The target is phenylpyruvate tautomerase PptA, of the 4-oxalocrotonate tautomerase family, from Ilumatobacter fluminis.

Target sequence: MPIANCFVRSDIGPIDVDRVVEVWSVVSGVADEEMTVNVVRGEQGGKRYAATASLTLPSLWSGDDVERLATGLSQALADATGAAADSILVITTLIPSGSVVEAGHLVHW

Starting minibinder: SDAAFAAEFRSLSPSAREFVARPLDKFAEIFASLRENGLLPGRSGSFSEALRRYFRIALRRYEREERRHQ

Backbone model:
Amino acid sequence: MPIANCFVRSDIGPIDVDRVVEVWSVVSGVADEEMTVNVVRGEQGGKRYAATASLTLPSLWSGDDVERLATGLSQALADATGAAADSILVITTLIPSGSVVEAGHLVHW
Amino acid sequence: SDAAFAAEFRSLSPSAREFVARPLDKFAEIFASLRENGLLPGRSGSFSEALRRYFRIALRRYEREERRHQ
């Protein structure tokens, strides 16, 4: 259940979202069926990034898995945007059991 | 280990081996692209670890498909 919400700067060309998922799966070692990537393009002010991402993870993931998922997402976004790795920002939030409703049901882990 | 990985791959049935070979080829393509563009960590022994993890994904997928055809 890794959920990535990505904001890509509007002057970046079209993003192949399926490629982002594929690369992310490869580098993180997490199956692509477990992932969701949303991409929105828009204007950005202040410190500029090619892309920023909010990565939401259930707290059940190990510290090593969290690290691989976060760094892998950064790598996948750099690949898809053609931007340098230092222009990608990923912020990870771990959410506790009982914070998710899926298919109309409260999810516990 | 690389030796344990190779032994496990060789121990697969011909159908399982054929099924997982295609995903492993995709892995190699992606990893090569990331390396060429300077997007991989330079010091990590992570290639072998990533390969083994992706092999597990492919094998688990094969096992699910096999159960559907029972």

All structures here are computed rather than measured, as is every verdict on whether a mutation strengthens, weakens or preserves binding.

## Round 1: R53Y

Carrying R53Y, the binder is predicted to bind less well than the starting design, which is the first template. Arg53, in the binder's third helix, lies against the target's Gly29 and Arg68. Tyrosine removes a pairing of positive charges, yet the complex can no longer be modelled reliably. A rigid ring may fit here less well than a flexible chain.

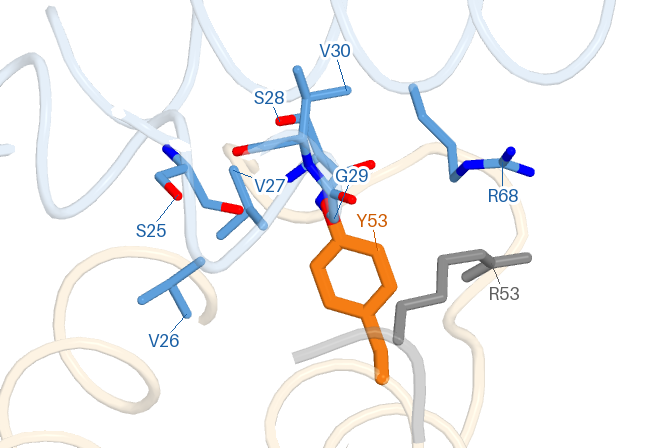
R53Y laid onto the earlier design's pose near the target's Gly29 and Arg68, with the old side chain gray, the new one orange and target residues blue. Only one of the repeated predictions is pictured each time, with dashes for its possible hydrogen bonds; the description keeps to bonds found in a majority of the models.

## Round 2: R53V

Computed against the template, R53V is negative for binding. Short, branched valine also leaves the binder without a dependable placement. Since both a large and a small neutral residue fall short, arginine's reach toward the target's Gly29 and Arg68 may be worth the repulsion.

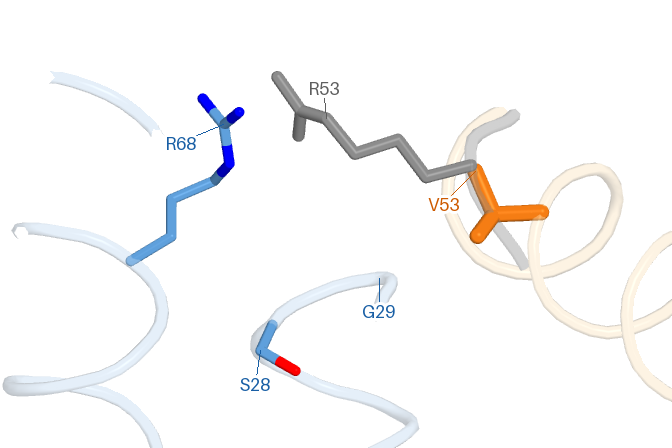
R53V beside the target's Ser28, Gly29 and Arg68.

## Round 3: F27L and Y54A

With F27L and Y54A engineered into the binder, the target is expected to find it an essentially unchanged partner. Both original rings rest on the target's Val26. Leucine, in the second helix, keeps that contact, while alanine gives it up. The binder's Phe31 gains the target's Val27, and its Ile57 loses Val30 and Ala31. Neither ring appears indispensable, and the template is retained.

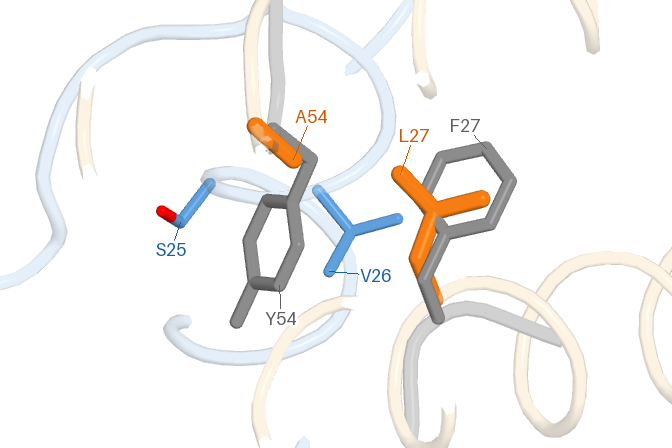
F27L and Y54A with the target's Ser25 and Val26.

## Round 4: F27R

The F27R variant's predicted binding underperforms the template's. A charged group replaces the ring that covers the target's Val26, and no convincing complex emerges. Given that leucine is tolerated, the position probably needs a nonpolar side chain, aromatic or not.

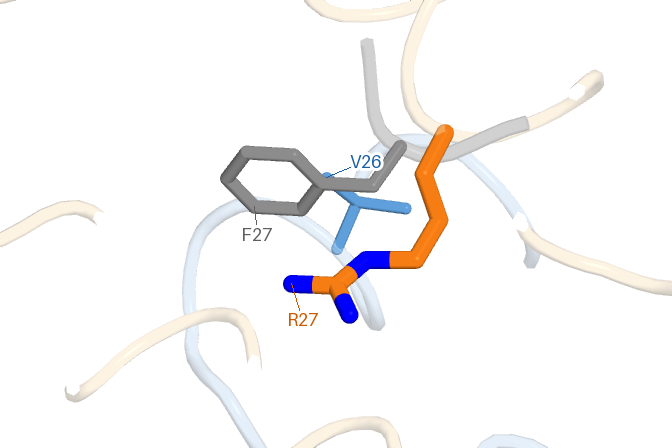
F27R next to the target's Val26.

## Round 5: I57V and R61K

Under I57V and R61K, interaction with the target is predicted to be favoured. Both lie in the third helix. Ile57 spans the target's Gly29, Val30 and Ala31 loop, whereas the smaller valine here meets only Ala31. Lys61 preserves the salt bridges to the target's Asp32 and Glu33 and also nestles against Glu33, while the binder's Tyr54 gains the target's Ser25. The helix may sit more snugly, though neither mutation can be credited alone. Both enter the template.

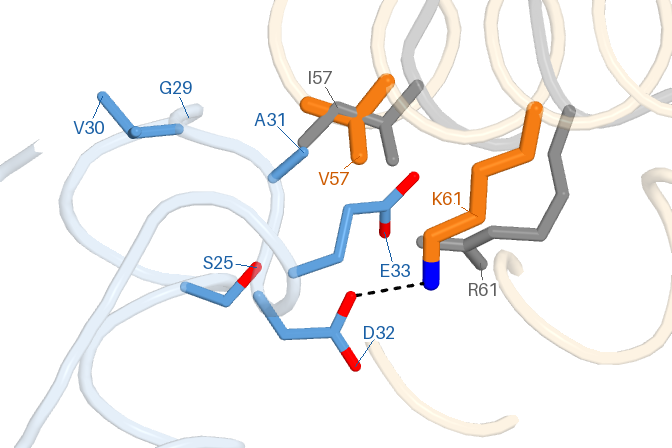
I57V and R61K along the target's Gly29 to Glu33.

## Round 6: L34M

Carrying L34M, the binder has better predicted binding than the template. Leu34, in the second helix, contacts the target's Val23 and Asp79. Methionine keeps both and extends to Gln75, suggesting that a longer, unbranched chain fills the space between these target helices more fully. The mutation is carried forward.

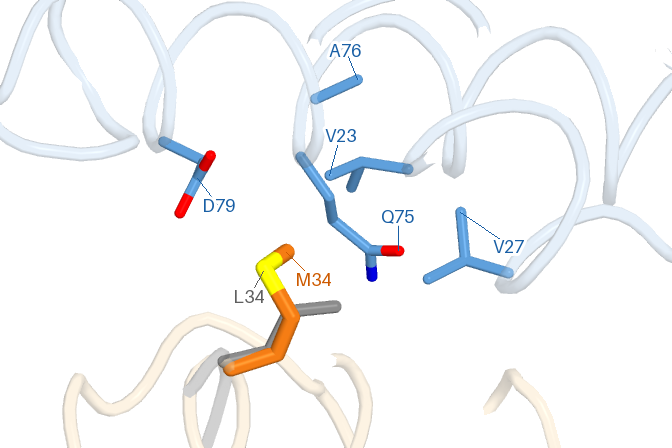
L34M among the target's Val23, Gln75 and Asp79.

## Round 7: P41S and S44T

For P41S with S44T, the computed outcome is negative relative to the template. In the binder's loop, Pro41 only grazes the target's Gln75, and Ser44 makes no lasting contact. Both new residues hydrogen-bond to Gln75, and Thr44 also meets the target's Val27. The binder's Arg43 pairs with the target's Asp64 but approaches the positive Arg68. Repulsion or lost proline rigidity could offset the new bonds, but the contacts do not settle the cause.

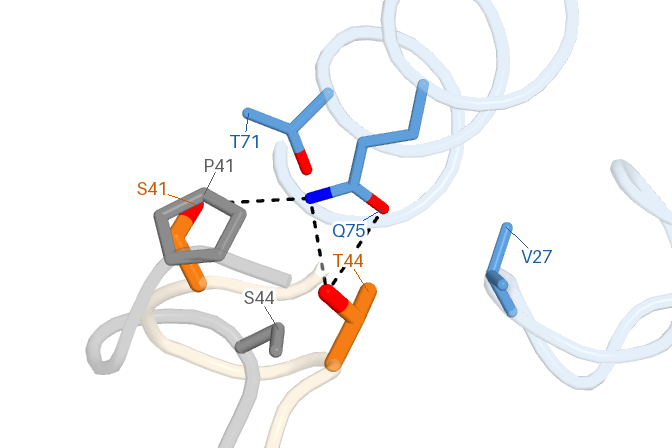
P41S and S44T near the target's Val27, Thr71 and Gln75.

## Round 8: P41S

If P41S alone is introduced, the target is predicted to find the binder a far looser partner. Serine merely brushes the target's Gln75, as proline does, and the binder's Tyr54 loses the target's Ser25. So small a change in contacts hardly explains the drop. Proline may help hold the loop's shape in this template.

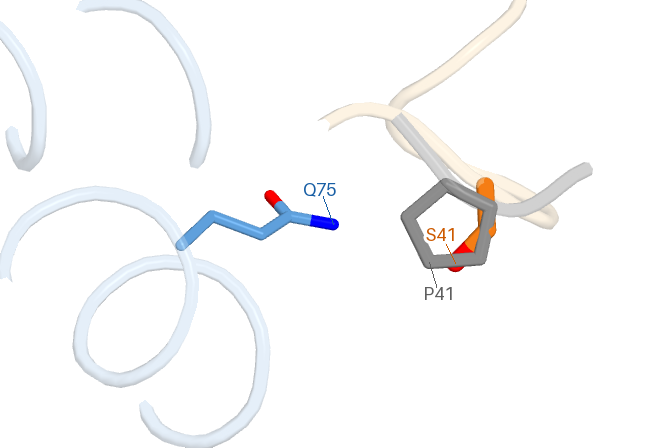
P41S beside the target's Gln75.

## Round 9: F27W and L40V

Modelled binding of the F27W and L40V variant falls far below the template's. Phe27 covers the target's Val26, while the loop residue Leu40 skims Val27 and Gln75. After the mutations, the binder's position is uncertain. Tryptophan may be too bulky, or the branched valine may distort the loop; the effects cannot be separated.

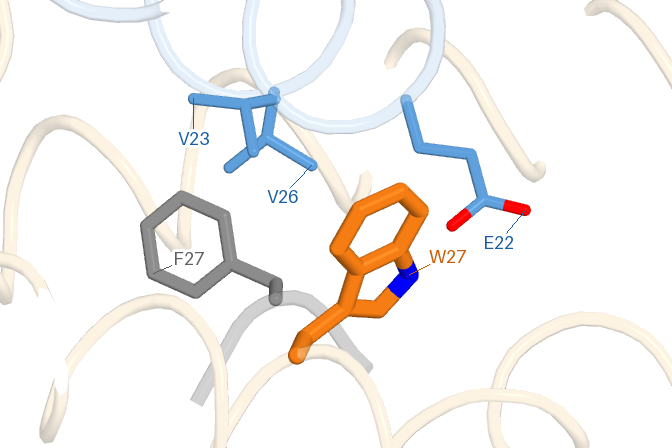
F27W facing the target's Glu22, Val23 and Val26.

## Round 10: K26Q and V57Q

With K26Q and V57Q, the predicted interaction is strongly disfavoured. In the template, Lys26 forms a salt bridge with the target's Glu22, and Val57 lies against Val30 and Ala31. Glutamine removes the charge at one site and brings a polar amide to the nonpolar other. Either could explain why no reliable complex is obtained.

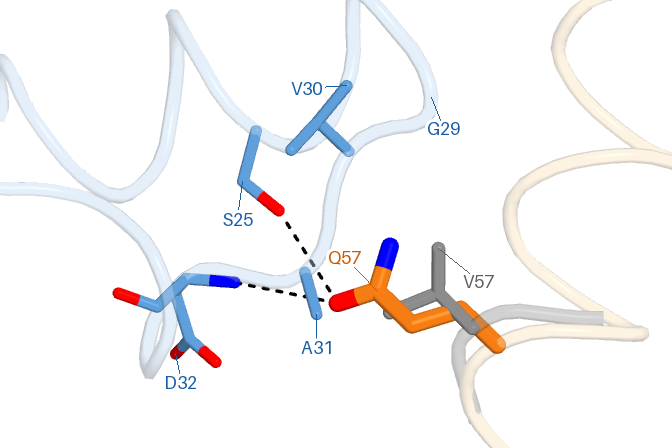
V57Q by the target's Gly29, Val30 and Ala31.

## Round 11: R53E and Y54F

Carrying R53E and Y54F, the binder is predicted to be greatly impaired relative to the template. Glutamate might seem a natural partner for the target's Arg68, and phenylalanine keeps the ring that lies on Ser25 and Val26, yet the model finds no trustworthy arrangement. The earlier losses at position 53 cast suspicion on removing arginine, although the missing tyrosine hydroxyl could contribute.

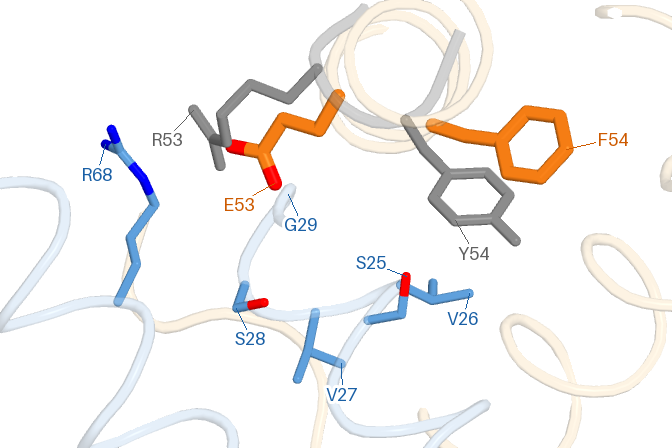
R53E and Y54F near the target's Ser25, Val26 and Arg68.

## Round 12: S44T

Computed against the template, S44T alone is about flat for binding. Neither serine nor threonine maintains contact with the target from this loop position, so the added methyl group seems to have little to act on. The template stays.

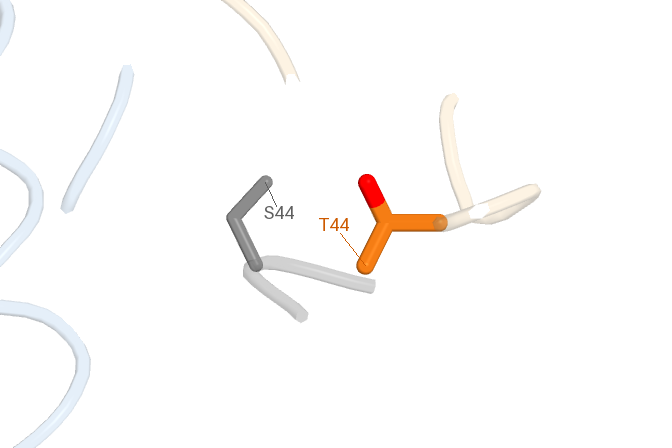
S44T, with the old binder laid onto the new pose and no target residue close enough to be drawn.

## Round 13: K26R and N37R

Given K26R and N37R, the target is expected to find the binder a tighter partner. Arg26 keeps the salt bridge to the target's Glu22, though it comes near the positive Arg19. Further along the second helix, Asn37 has no regular partner, whereas arginine reaches the target's Asp79 to form a salt bridge. That new pairing is a plausible source of the gain, but it is not tested separately. Both mutations join the template.

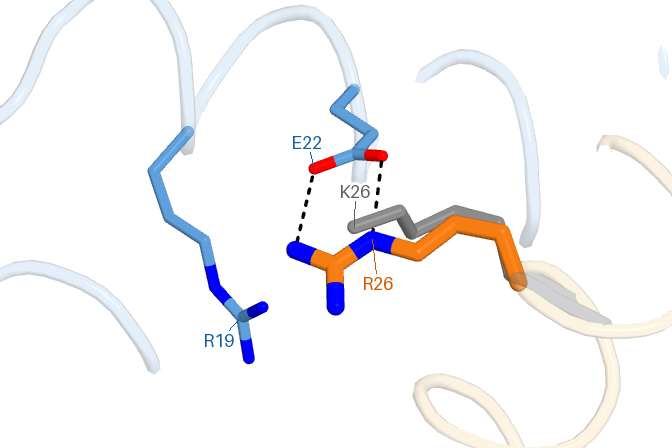
K26R with the target's Arg19 and Glu22.

## Round 14: F5M, F31M, P41S and R43A

The variant combining F5M, F31M, P41S and R43A outperforms the template in predicted binding. Met31, in the second helix, settles against the target's Val26, while Phe31 has no consistent contact in the template. Position 5 in the first helix and loop positions 41 and 43 make no lasting target contact after the change. Fuller coverage of Val26 may help, but no single mutation can claim the gain. All four are kept, including P41S, whose cost evidently depends on context or is outweighed here.

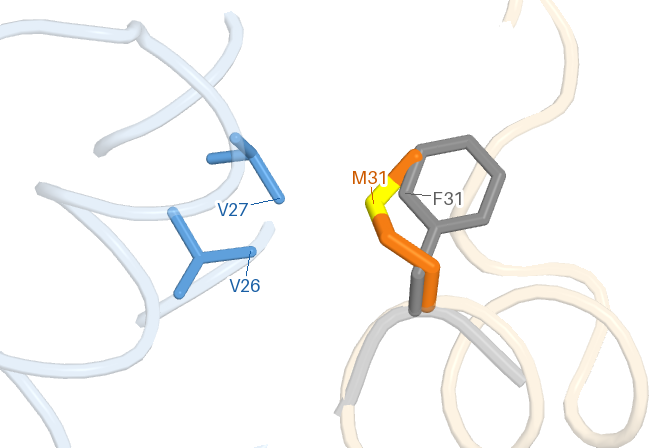
F31M beside the target's Val26 and Val27.

## Round 15: S33D and S44T

Under S33D and S44T, predicted binding is largely unaffected. Unlike Ser33, aspartate engages the target from the second helix, forming a salt bridge with Arg19 while nearing the negative Asp79. The binder's Arg37 also comes close to Arg19, and Thr44 remains unengaged. Attraction and repulsion may cancel, and neither mutation is adopted.

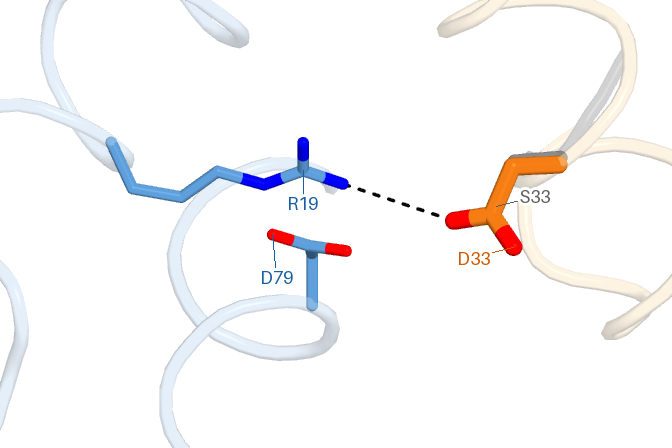
S33D with the target's Arg19 and Asp79.

## Round 16: S44T

Carrying S44T, the binder is expected to bind about as well as the current template. Threonine now lightly brushes the target's Val27 and Gln75. The binder's Ser41 hydrogen-bonds to Gln75, and its Ala43 meets the target's Glu67 and Thr71. These extra loop contacts bring no clear benefit, so Ser44 stays.

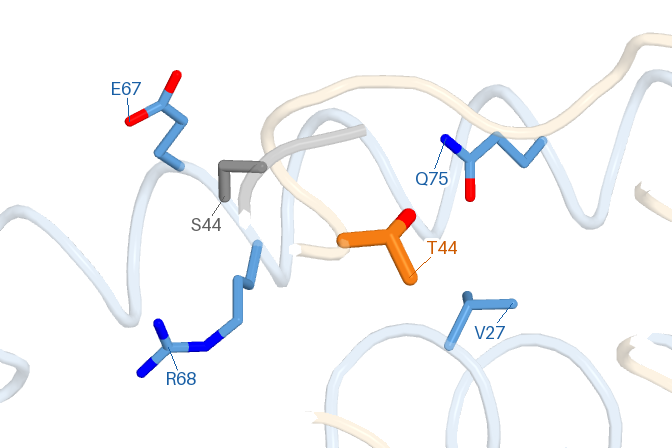
S44T near the target's Val27, Glu67, Arg68 and Gln75.

## Round 17: M34L and R64F

For M34L with R64F, the computed outcome is roughly level with the template. Leucine keeps the target's Val23 and Asp79 but loses Gln75, and phenylalanine in the third helix forfeits Arg64's salt bridge to Glu33. The binder's Arg37 gains a hydrogen bond to the backbone of the target's Ala78. This may compensate, or the lost contacts may matter little in this setting. The template is unchanged.

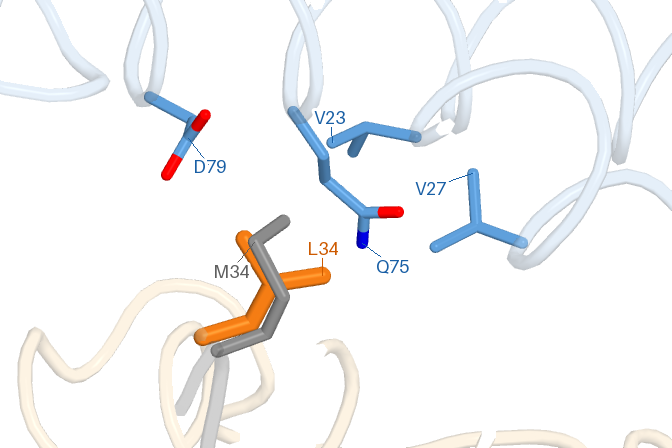
M34L among the target's Val23, Gln75 and Asp79.

## Round 18: L39H, Y54T, K61H and R64D

If L39H, Y54T, K61H and R64D are introduced together, the target is predicted to find the binder a much looser partner, with no well-defined complex. In the template, the loop's Leu39 lies on the target's Ala78 and Asp79 and makes a backbone hydrogen bond to Gln75; histidine is more polar. Threonine removes the ring over Ser25 and Val26. His61 is probably mostly neutral beside the target's Asp32 and Glu33, and Asp64 would repel Glu33. The blame cannot be apportioned.

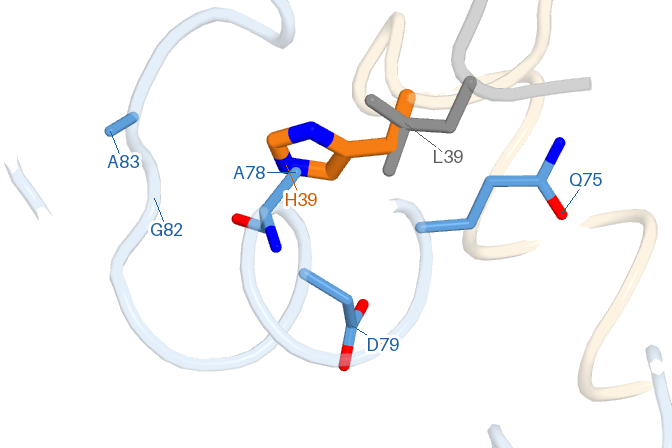
L39H by the target's Gln75, Ala78 and Asp79.

## What the target favours

The best design is that of round 14, which has a confidently modelled interface and far better predicted binding than the start. It carries F5M, K26R, F31M, L34M, N37R, P41S, R43A, I57V and R61K.

Final sequence: SDAAMAAEFRSLSPSAREFVARPLDRFAEIMASMRERGLLSGASGSFSEALRRYFRVALRKYEREERRHQ

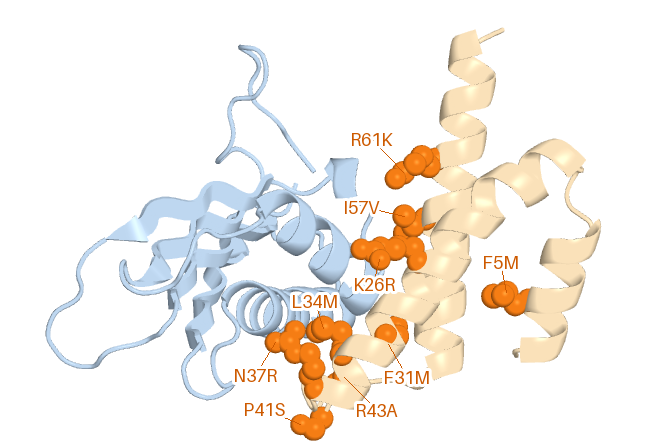
The final complex, with the target pale blue, the binder pale orange and side chains that differ from the start as orange spheres.

The predictions favour a nonpolar centre over the target's Val23 and Val26, supplied by the binder's Phe27, Ile30, Met31 and Met34, with Tyr54 alongside. Leucine at 27 and alanine at 54 are tolerated together. Methionine at 34 gives the only gain isolated to one mutation, though leucine serves in a later combination. On either flank, the binder's Val57 covers the target's Val30 and Ala31, and its Leu39 covers Ala78 and Asp79.

Around this centre, the models favour positive side chains facing the target's acids: binder Arg26 at Glu22, Arg37 at Asp79, and Lys61 at Asp32 and Glu33. Arg64 also pairs with Glu33 but appears more replaceable. Arg53 is best kept despite its proximity to the target's Arg68, since every variant lacking it fares worse.

The predictions argue against arginine at binder position 27. More tentatively, because the mutations come in groups, they disfavour tryptophan there, polar residues at 39 and 57, and loss of positive charge at 26 and 61. Replacing Pro41 is risky on its own, and extra hydrogen bonds from that loop to the target's Gln75 bring no predicted gain.